A phenylalanine in a loop is the landmark of this site on hydroxymethylglutaryl-CoA reductase from Thermotogota. The binder is a nanobody, and both chains are numbered sequentially, not by an antibody scheme. Every structure and outcome here reflects a model's prediction, not a laboratory measurement.

Target: MLVPKNLVNQVYRVGSMKVGEEGLSMEFKNPFTSATIRKFKEIKIDETVFPLERLKMIVEGRTFCGEDENIPLPVGKIMRMILEGYRKPGNHVIEMVITTREIGDLRFKVEDSAGEKQGV

Starting design: QVQLVESGGGLVQAGGSLKVSCAASGRTSGIAFTAWFRQAPGKEREFVSGILRSGSIDYADSVKGRFTISRDNTKNTVSLQMDSLKPEDTAVYYCAALVPYRGYGDEDVLDLYWGQGTQVTVSS

Here is the predicted structure of the unmutated complex.
Amino acid sequence: MLVPKNLVNQVYRVGSMKVGEEGLSMEFKNPFTSATIRKFKEIKIDETVFPLERLKMIVEGRTFCGEDENIPLPVGKIMRMILEGYRKPGNHVIEMVITTREIGDLRFKVEDSAGEKQGV
Amino acid sequence: QVQLVESGGGLVQAGGSLKVSCAASGRTSGIAFTAWFRQAPGKEREFVSGILRSGSIDYADSVKGRFTISRDNTKNTVSLQMDSLKPEDTAVYYCAALVPYRGYGDEDVLDLYWGQGTQVTVSS
């Protein structure tokens, strides 16, 4: 099921994409009911498949990887997602296919610009 | 297409009760999720409560134990019973629904519909 950009942008924290020591990070806040990501099927960055074993997620202090099942996304809580080892700044398009317990399979894209430190 | 119309808003004293209702019309059998949101002046819109097609229910922490969501499938209505109301509950209450529909091509598109809102005012 395709999730349109205007709906994605209600979950994705636009402007949160940045490059850090761990890799490319971004933030999602669930404004809806509590949900469960049963699993990730695929993640791509700029049309290139990114390995799920290098996908890290932090929710309420708990760490998950992209191969884990039943990743919680409680209402009003932030998930921090990290593509470990990916360090290219600039504009990126990340496409995800996830299976949710509540609504089934969702396919969506996140587009943002990974910020560089101001002032070099 | 789905249309959502809220009703039942009004003025109530703190500690009182009020029931708001959301009537859905159009292609209502496809609704995956129906929820109440609220927006107070100068604040972001926030989730209050929701009900999935499966019947699973969730509440925001700030309203747990005081608010009760219910659904009447024969009338396509989702209601929010609000008890022990506080001045902090003053807001415009919006109904929202997530509805898959057949888009162009073979894949369904998940869409979000909003009502126009109903004002709830809780006086001290």

At the start, binder F33, F37, F47 and L112 surround that phenylalanine, target F32. The binder's CDR3 loop runs along the target's N-terminus, while CDR2 meets target T33, S34 and E102. Each trial changes the current lead, the best binder so far, beginning with this design.

## Trial 1

What happens with F33->K in CDR1 and L112->M in CDR3?

Result: The pair is strongly disfavored by the calculation. In the current lead, F33 rests against target F32 and T33, and L112 against target L7 and F32. The variant has no reliable placement. Both changes may disturb the nonpolar cover around target F32, but their effects cannot be separated.

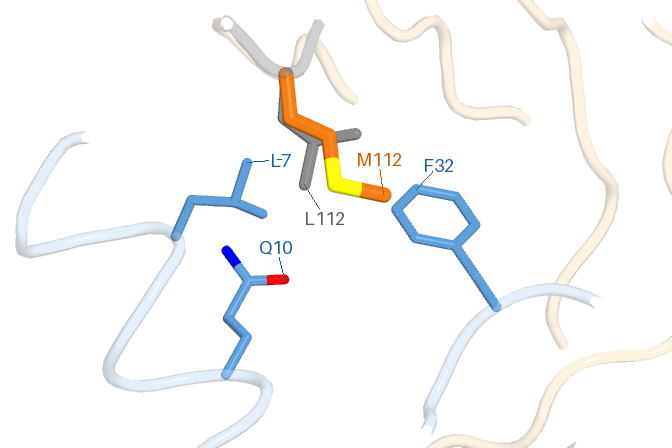
L112->M near target L7, Q10 and F32, with the old side chain gray, the new one orange and target residues blue. Throughout, dashed lines are the polar contacts of just the one model drawn; the text goes by what most predictions agree on, which may be fewer bonds.

## Trial 2

How does L112->G fare alone?

Result: It brings a large predicted loss. Glycine removes the side chain that bridges target L7, in a helix, and target F32, and the model no longer settles on a binding position. Lost hydrophobic packing is a likely cause, though a more flexible CDR3 could contribute.

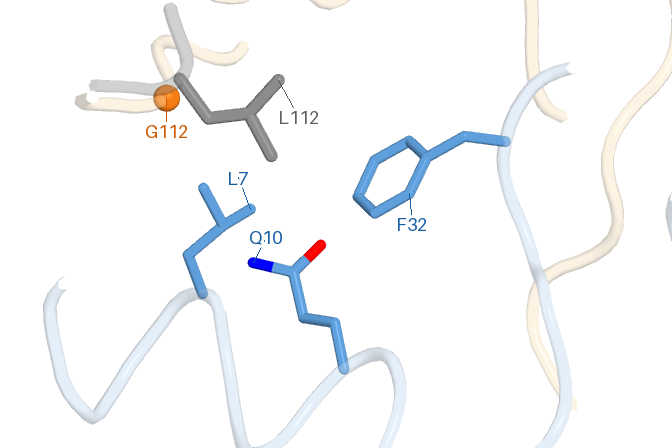
L112->G beside target L7, Q10 and F32.

## Trial 3

What follows from F33->G in CDR1 with P100->S in CDR3?

Result: The design is more likely to bind, by the model, and becomes the current lead with both changes. F33's packing against target F32 and T33 shrinks to a graze of F32, and S100 only brushes target M1, where proline packed.

Elsewhere, binder A35 now meets target F32, and binder L110 trades target L7 for I103 and L106. Binder L98 loses target L7, and V109 loses target L2. The smaller residues may let the interface reseat, but neither change can be credited alone.

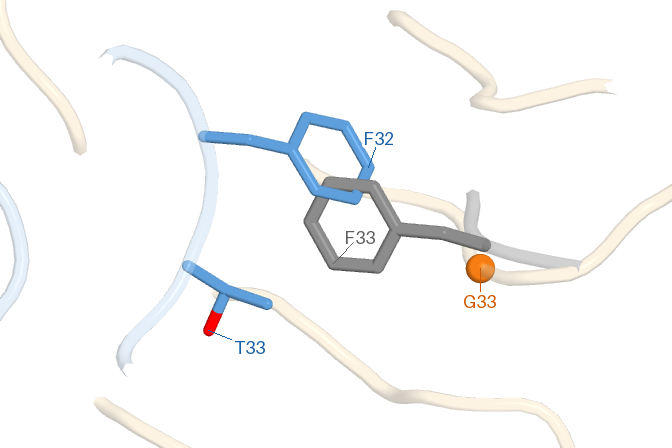
F33->G beside target F32 and T33.

## Trial 4

How does CDR3 respond to L98->F and L110->T?

Result: The predicted loss is large. L98 lies against target F32 and I103, while L110 touches target M1, I103 and L106 and forms a backbone hydrogen bond with target L2. The variant cannot be placed with confidence. Phenylalanine may crowd its space, or the small, polar threonine may cover the nonpolar patch poorly.

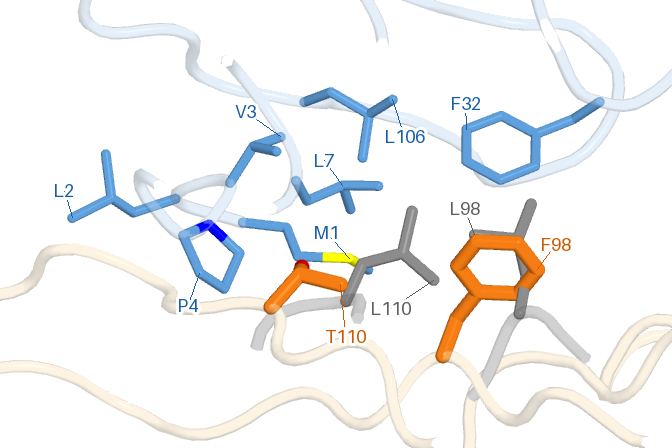
L98->F and L110->T among target M1, L2, L7, F32 and L106.

## Trial 5

What do E107->G and L110->S do together in CDR3?

Result: The calculation strongly disfavors them. Binder E107 lies along target M1 and L2 and forms a salt bridge with target R107, on a strand. Glycine cannot keep that charge pairing, and serine lacks leucine's reach toward target I103 and L106. Either could explain why no dependable pose emerges.

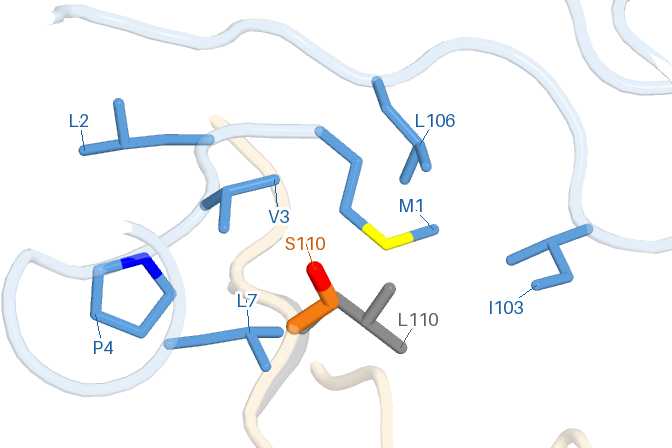
L110->S near target M1, L2, I103 and L106.

## Trial 6

What is the effect of D58->F in CDR2?

Result: Binding becomes far less likely, by the model. D58 hydrogen-bonds to target S34, which a phenyl ring cannot do, and the variant's position is uncertain. This edge of the target loop may prefer a small, polar partner.

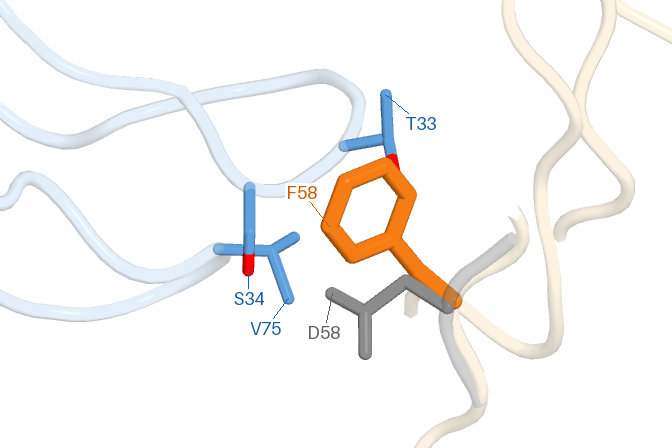
D58->F, laid onto the earlier design's pose, near target T33, S34 and V75.

## Trial 7

Where do D58->L and E107->Q leave the design?

Result: They produce a large predicted loss. Leucine cannot keep D58's hydrogen bond to target S34, and glutamine keeps E107's size without the charge that pairs with target R107. With no trustworthy pose and both changes made at once, the blame cannot be divided.

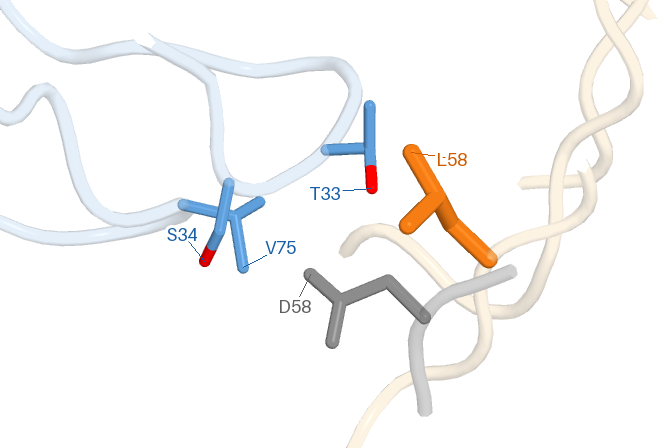
D58->L near target T33, S34 and V75.

## Trial 8

How do G50->I in CDR2 and D111->F in CDR3 fare?

Result: This variant is heavily disfavored by the calculation. G50 only grazes target T33, and D111 rests on target P4. Both become bulky and hydrophobic, and the model finds no convincing arrangement. The old contacts do not reveal which change matters.

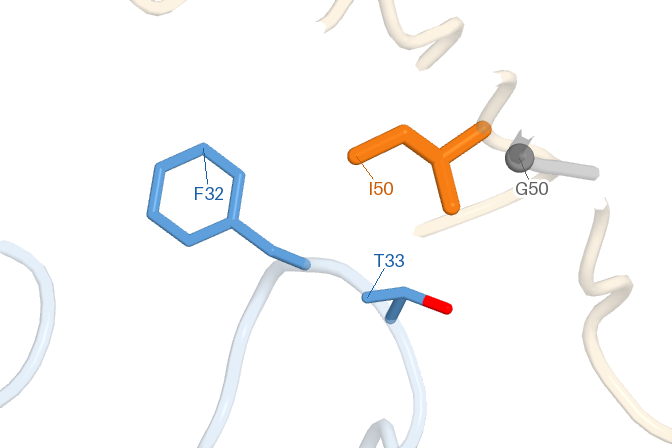
G50->I beside target F32 and T33.

## Trial 9

What comes of D58->Y with E107->W?

Result: The design is much less likely to bind, by the model. Large aromatic rings replace the carboxylates that engage target S34 and R107, leaving no reliable pose. Added surface apparently does not substitute for those polar interactions, although neither change is isolated.

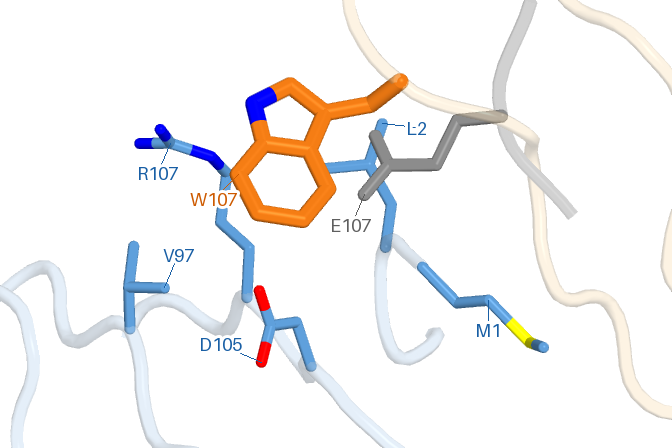
E107->W near target M1, L2, D105 and R107.

## Trial 10

What does the model make of G50->Q and L112->F?

Result: A large loss is predicted. G50 has little contact with target T33, whereas L112 fits against target L7 and F32, and the variant's placement is unresolved. Phenylalanine is hydrophobic but may have an unsuitable shape for leucine's place. The glutamine could also contribute.

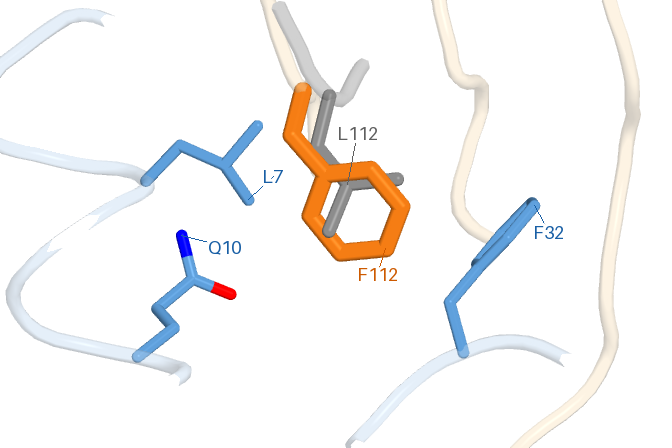
L112->F beside target L7, Q10 and F32.

## Trial 11

What happens with G50->K alone?

Result: The prediction is about the same, and the change is not kept. Lysine packs against target T33 and hydrogen-bonds to it, where glycine hardly reached. Binder F37 gains target V75, A96 gains target F32, and E44 forms a salt bridge with target K29.

However, binder F47 loses target F32 and T33, and L52 loses target T33, so the gains and losses may cancel. Since a long side chain fits here, size at position 50 alone is unlikely to explain trials 8 and 10.

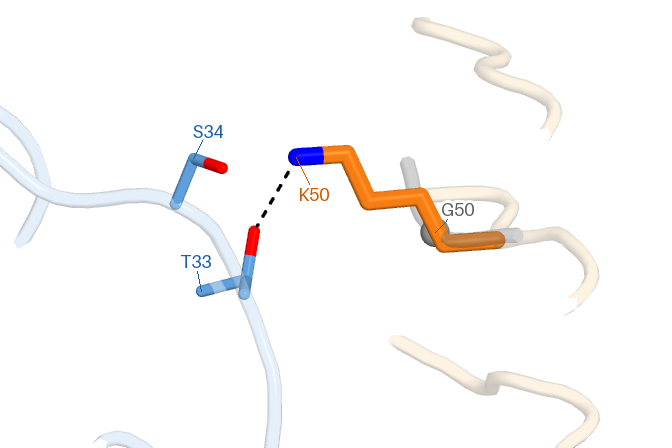
G50->K beside target T33 and S34.

## Trial 12

How does L110->S fare by itself?

Result: It is disfavored by the calculation. Serine keeps the backbone hydrogen bond to target L2 and the contact with target M1, which binder D108 now also touches. It loses target I103 and L106, suggesting that leucine's value lies in covering those hydrophobic residues. The loss is smaller than in trial 5, implying that E107->G adds harm there.

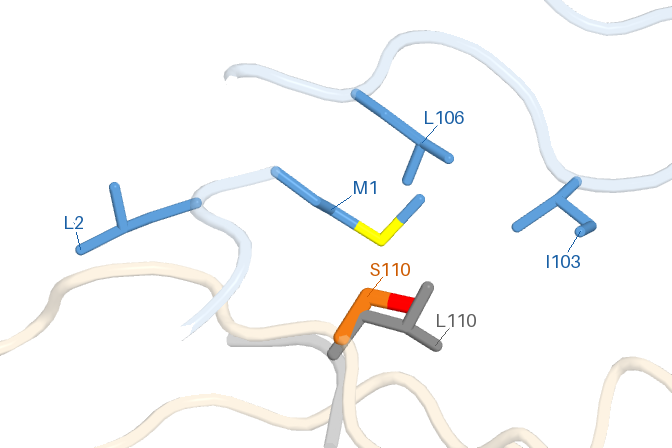
L110->S among target M1, L2, I103 and L106.

## Trial 13

What is the effect of D108->E in CDR3?

Result: The calculation is essentially indifferent, so D108 stays. Glutamate preserves the backbone hydrogen bond with target L2 and adds packing against target M1. This position probably works mainly through its backbone, which both residues share.

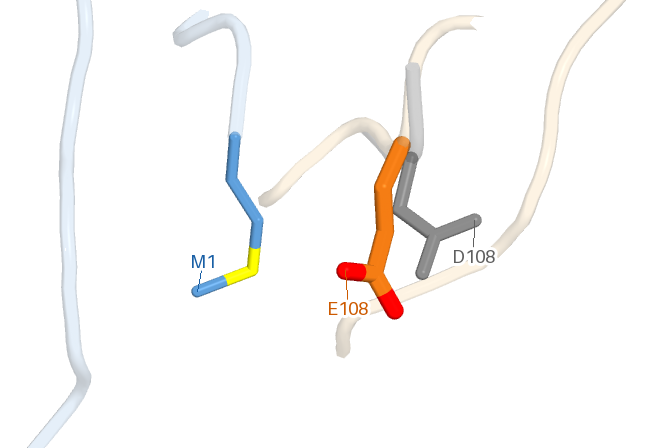
D108->E beside target M1.

## Trial 14

What follows from S56->R in CDR2?

Result: It is a predicted gain, and R56 joins the current lead. Serine has no consistent target contact, but the long, positive arginine forms a salt bridge with target E102. That attraction seems to outweigh the like charge of nearby target R101. Hydrogen bonds also appear from binder D111 to target N6 and from binder W114 to target Q10, and these may help.

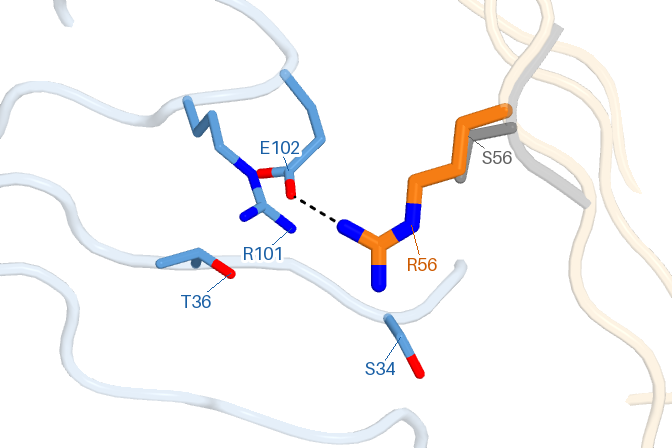
S56->R near target S34, T36, R101 and E102.

## Trial 15

How do D58->L in CDR2 and A97->D in CDR3 fare?

Result: Together they make binding far less likely, by the model. In the current lead, D58 only skims target T33 and S34, and A97 skims target F32. Such light contacts do not explain why the variant lacks a dependable pose. A new charge near nonpolar surface may be costly, as may losing D58.

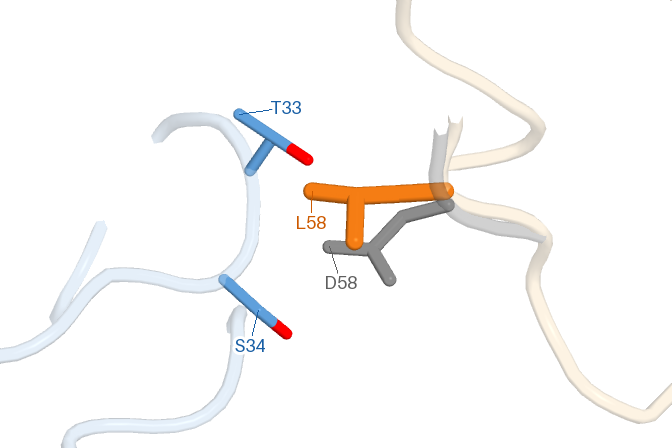
D58->L, laid onto the earlier design's pose, near target T33 and S34.

## Trial 16

What do G33->R in CDR1 and L110->V in CDR3 do?

Result: The calculation strongly disfavors the pair. Arginine packs against target F32 and T33, where glycine made little contact. Valine keeps target M1 and the backbone bond to L2, but touches target V3 instead of I103 and L106. Binder L52 and R56 both lose target E102. The shorter valine, the bulk at position 33, or both may shift the binder.

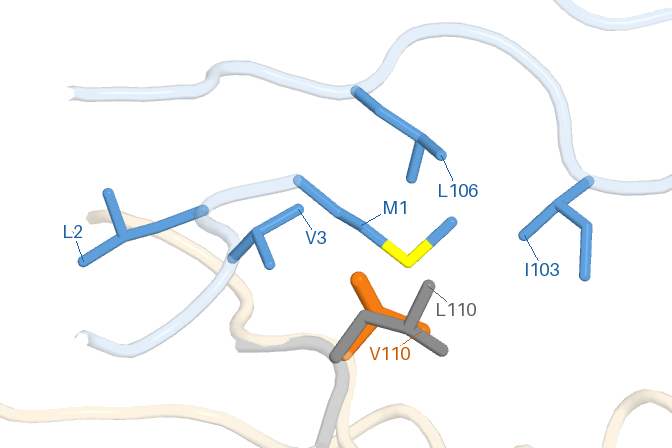
L110->V among target M1, L2, V3, I103 and L106.

## Trial 17

What happens with A32->R in CDR1?

Result: The change is favored by the calculation and is kept. Alanine has no stable target contact, whereas arginine lies against target M1 and I103. It forms no salt bridge with the target, so its long hydrocarbon stem may be what helps. Binder R56 also gains a hydrogen bond to the backbone of target S34, and binder D108 now packs against target M1.

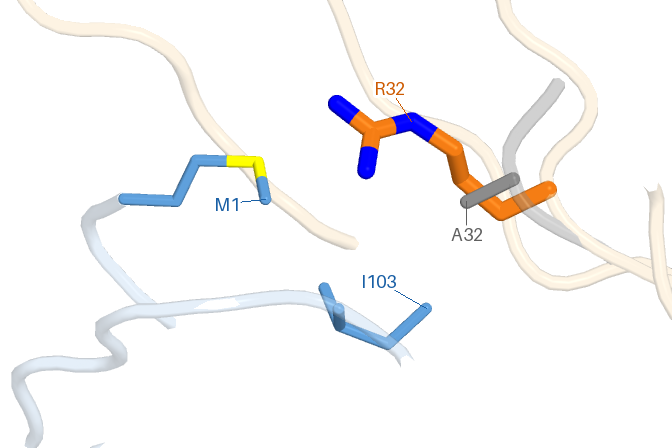
A32->R beside target M1 and I103.

## The overall best design

The best design carries A32->R, F33->G, S56->R and P100->S. It is far more likely to bind than the starting design, by the model, and its interface is predicted with confidence.

Final design: QVQLVESGGGLVQAGGSLKVSCAASGRTSGIRGTAWFRQAPGKEREFVSGILRSGRIDYADSVKGRFTISRDNTKNTVSLQMDSLKPEDTAVYYCAALVSYRGYGDEDVLDLYWGQGTQVTVSS

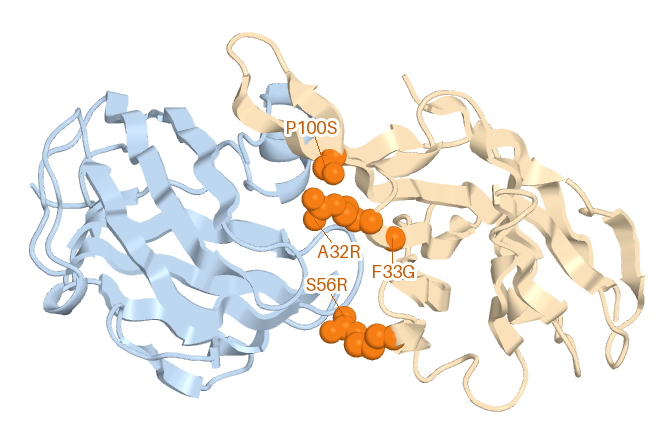
The whole final complex, with the target pale blue, the binder pale orange and side chains that differ from the start as orange spheres.

## What this target wants

The predictions favor hydrophobic cover for target F32, supplied by binder A35, F37, L98 and L112, and for target M1, L7, I103 and L106, supplied by L110. Single changes support keeping leucine at both 110 and 112. The backbones of binder D108 and L110 hold CDR3 against target L2, and either acidic residue serves at 108.

Around this core, the predictions favor a long side chain at binder position 32, a positive one at 56 facing target E102, and aspartate at 58 near target S34. Glutamate at 107, facing target R107, has less direct support. Small residues at binder positions 33 and 100 are favored as a pair.

The calculations argue against shrinking either key leucine or putting a bulky nonpolar residue at 58. Long positive residues at 33 also warrant caution, though they appear only alongside other changes. Extra contacts, as at 50 and 108, do not by themselves ensure a predicted gain.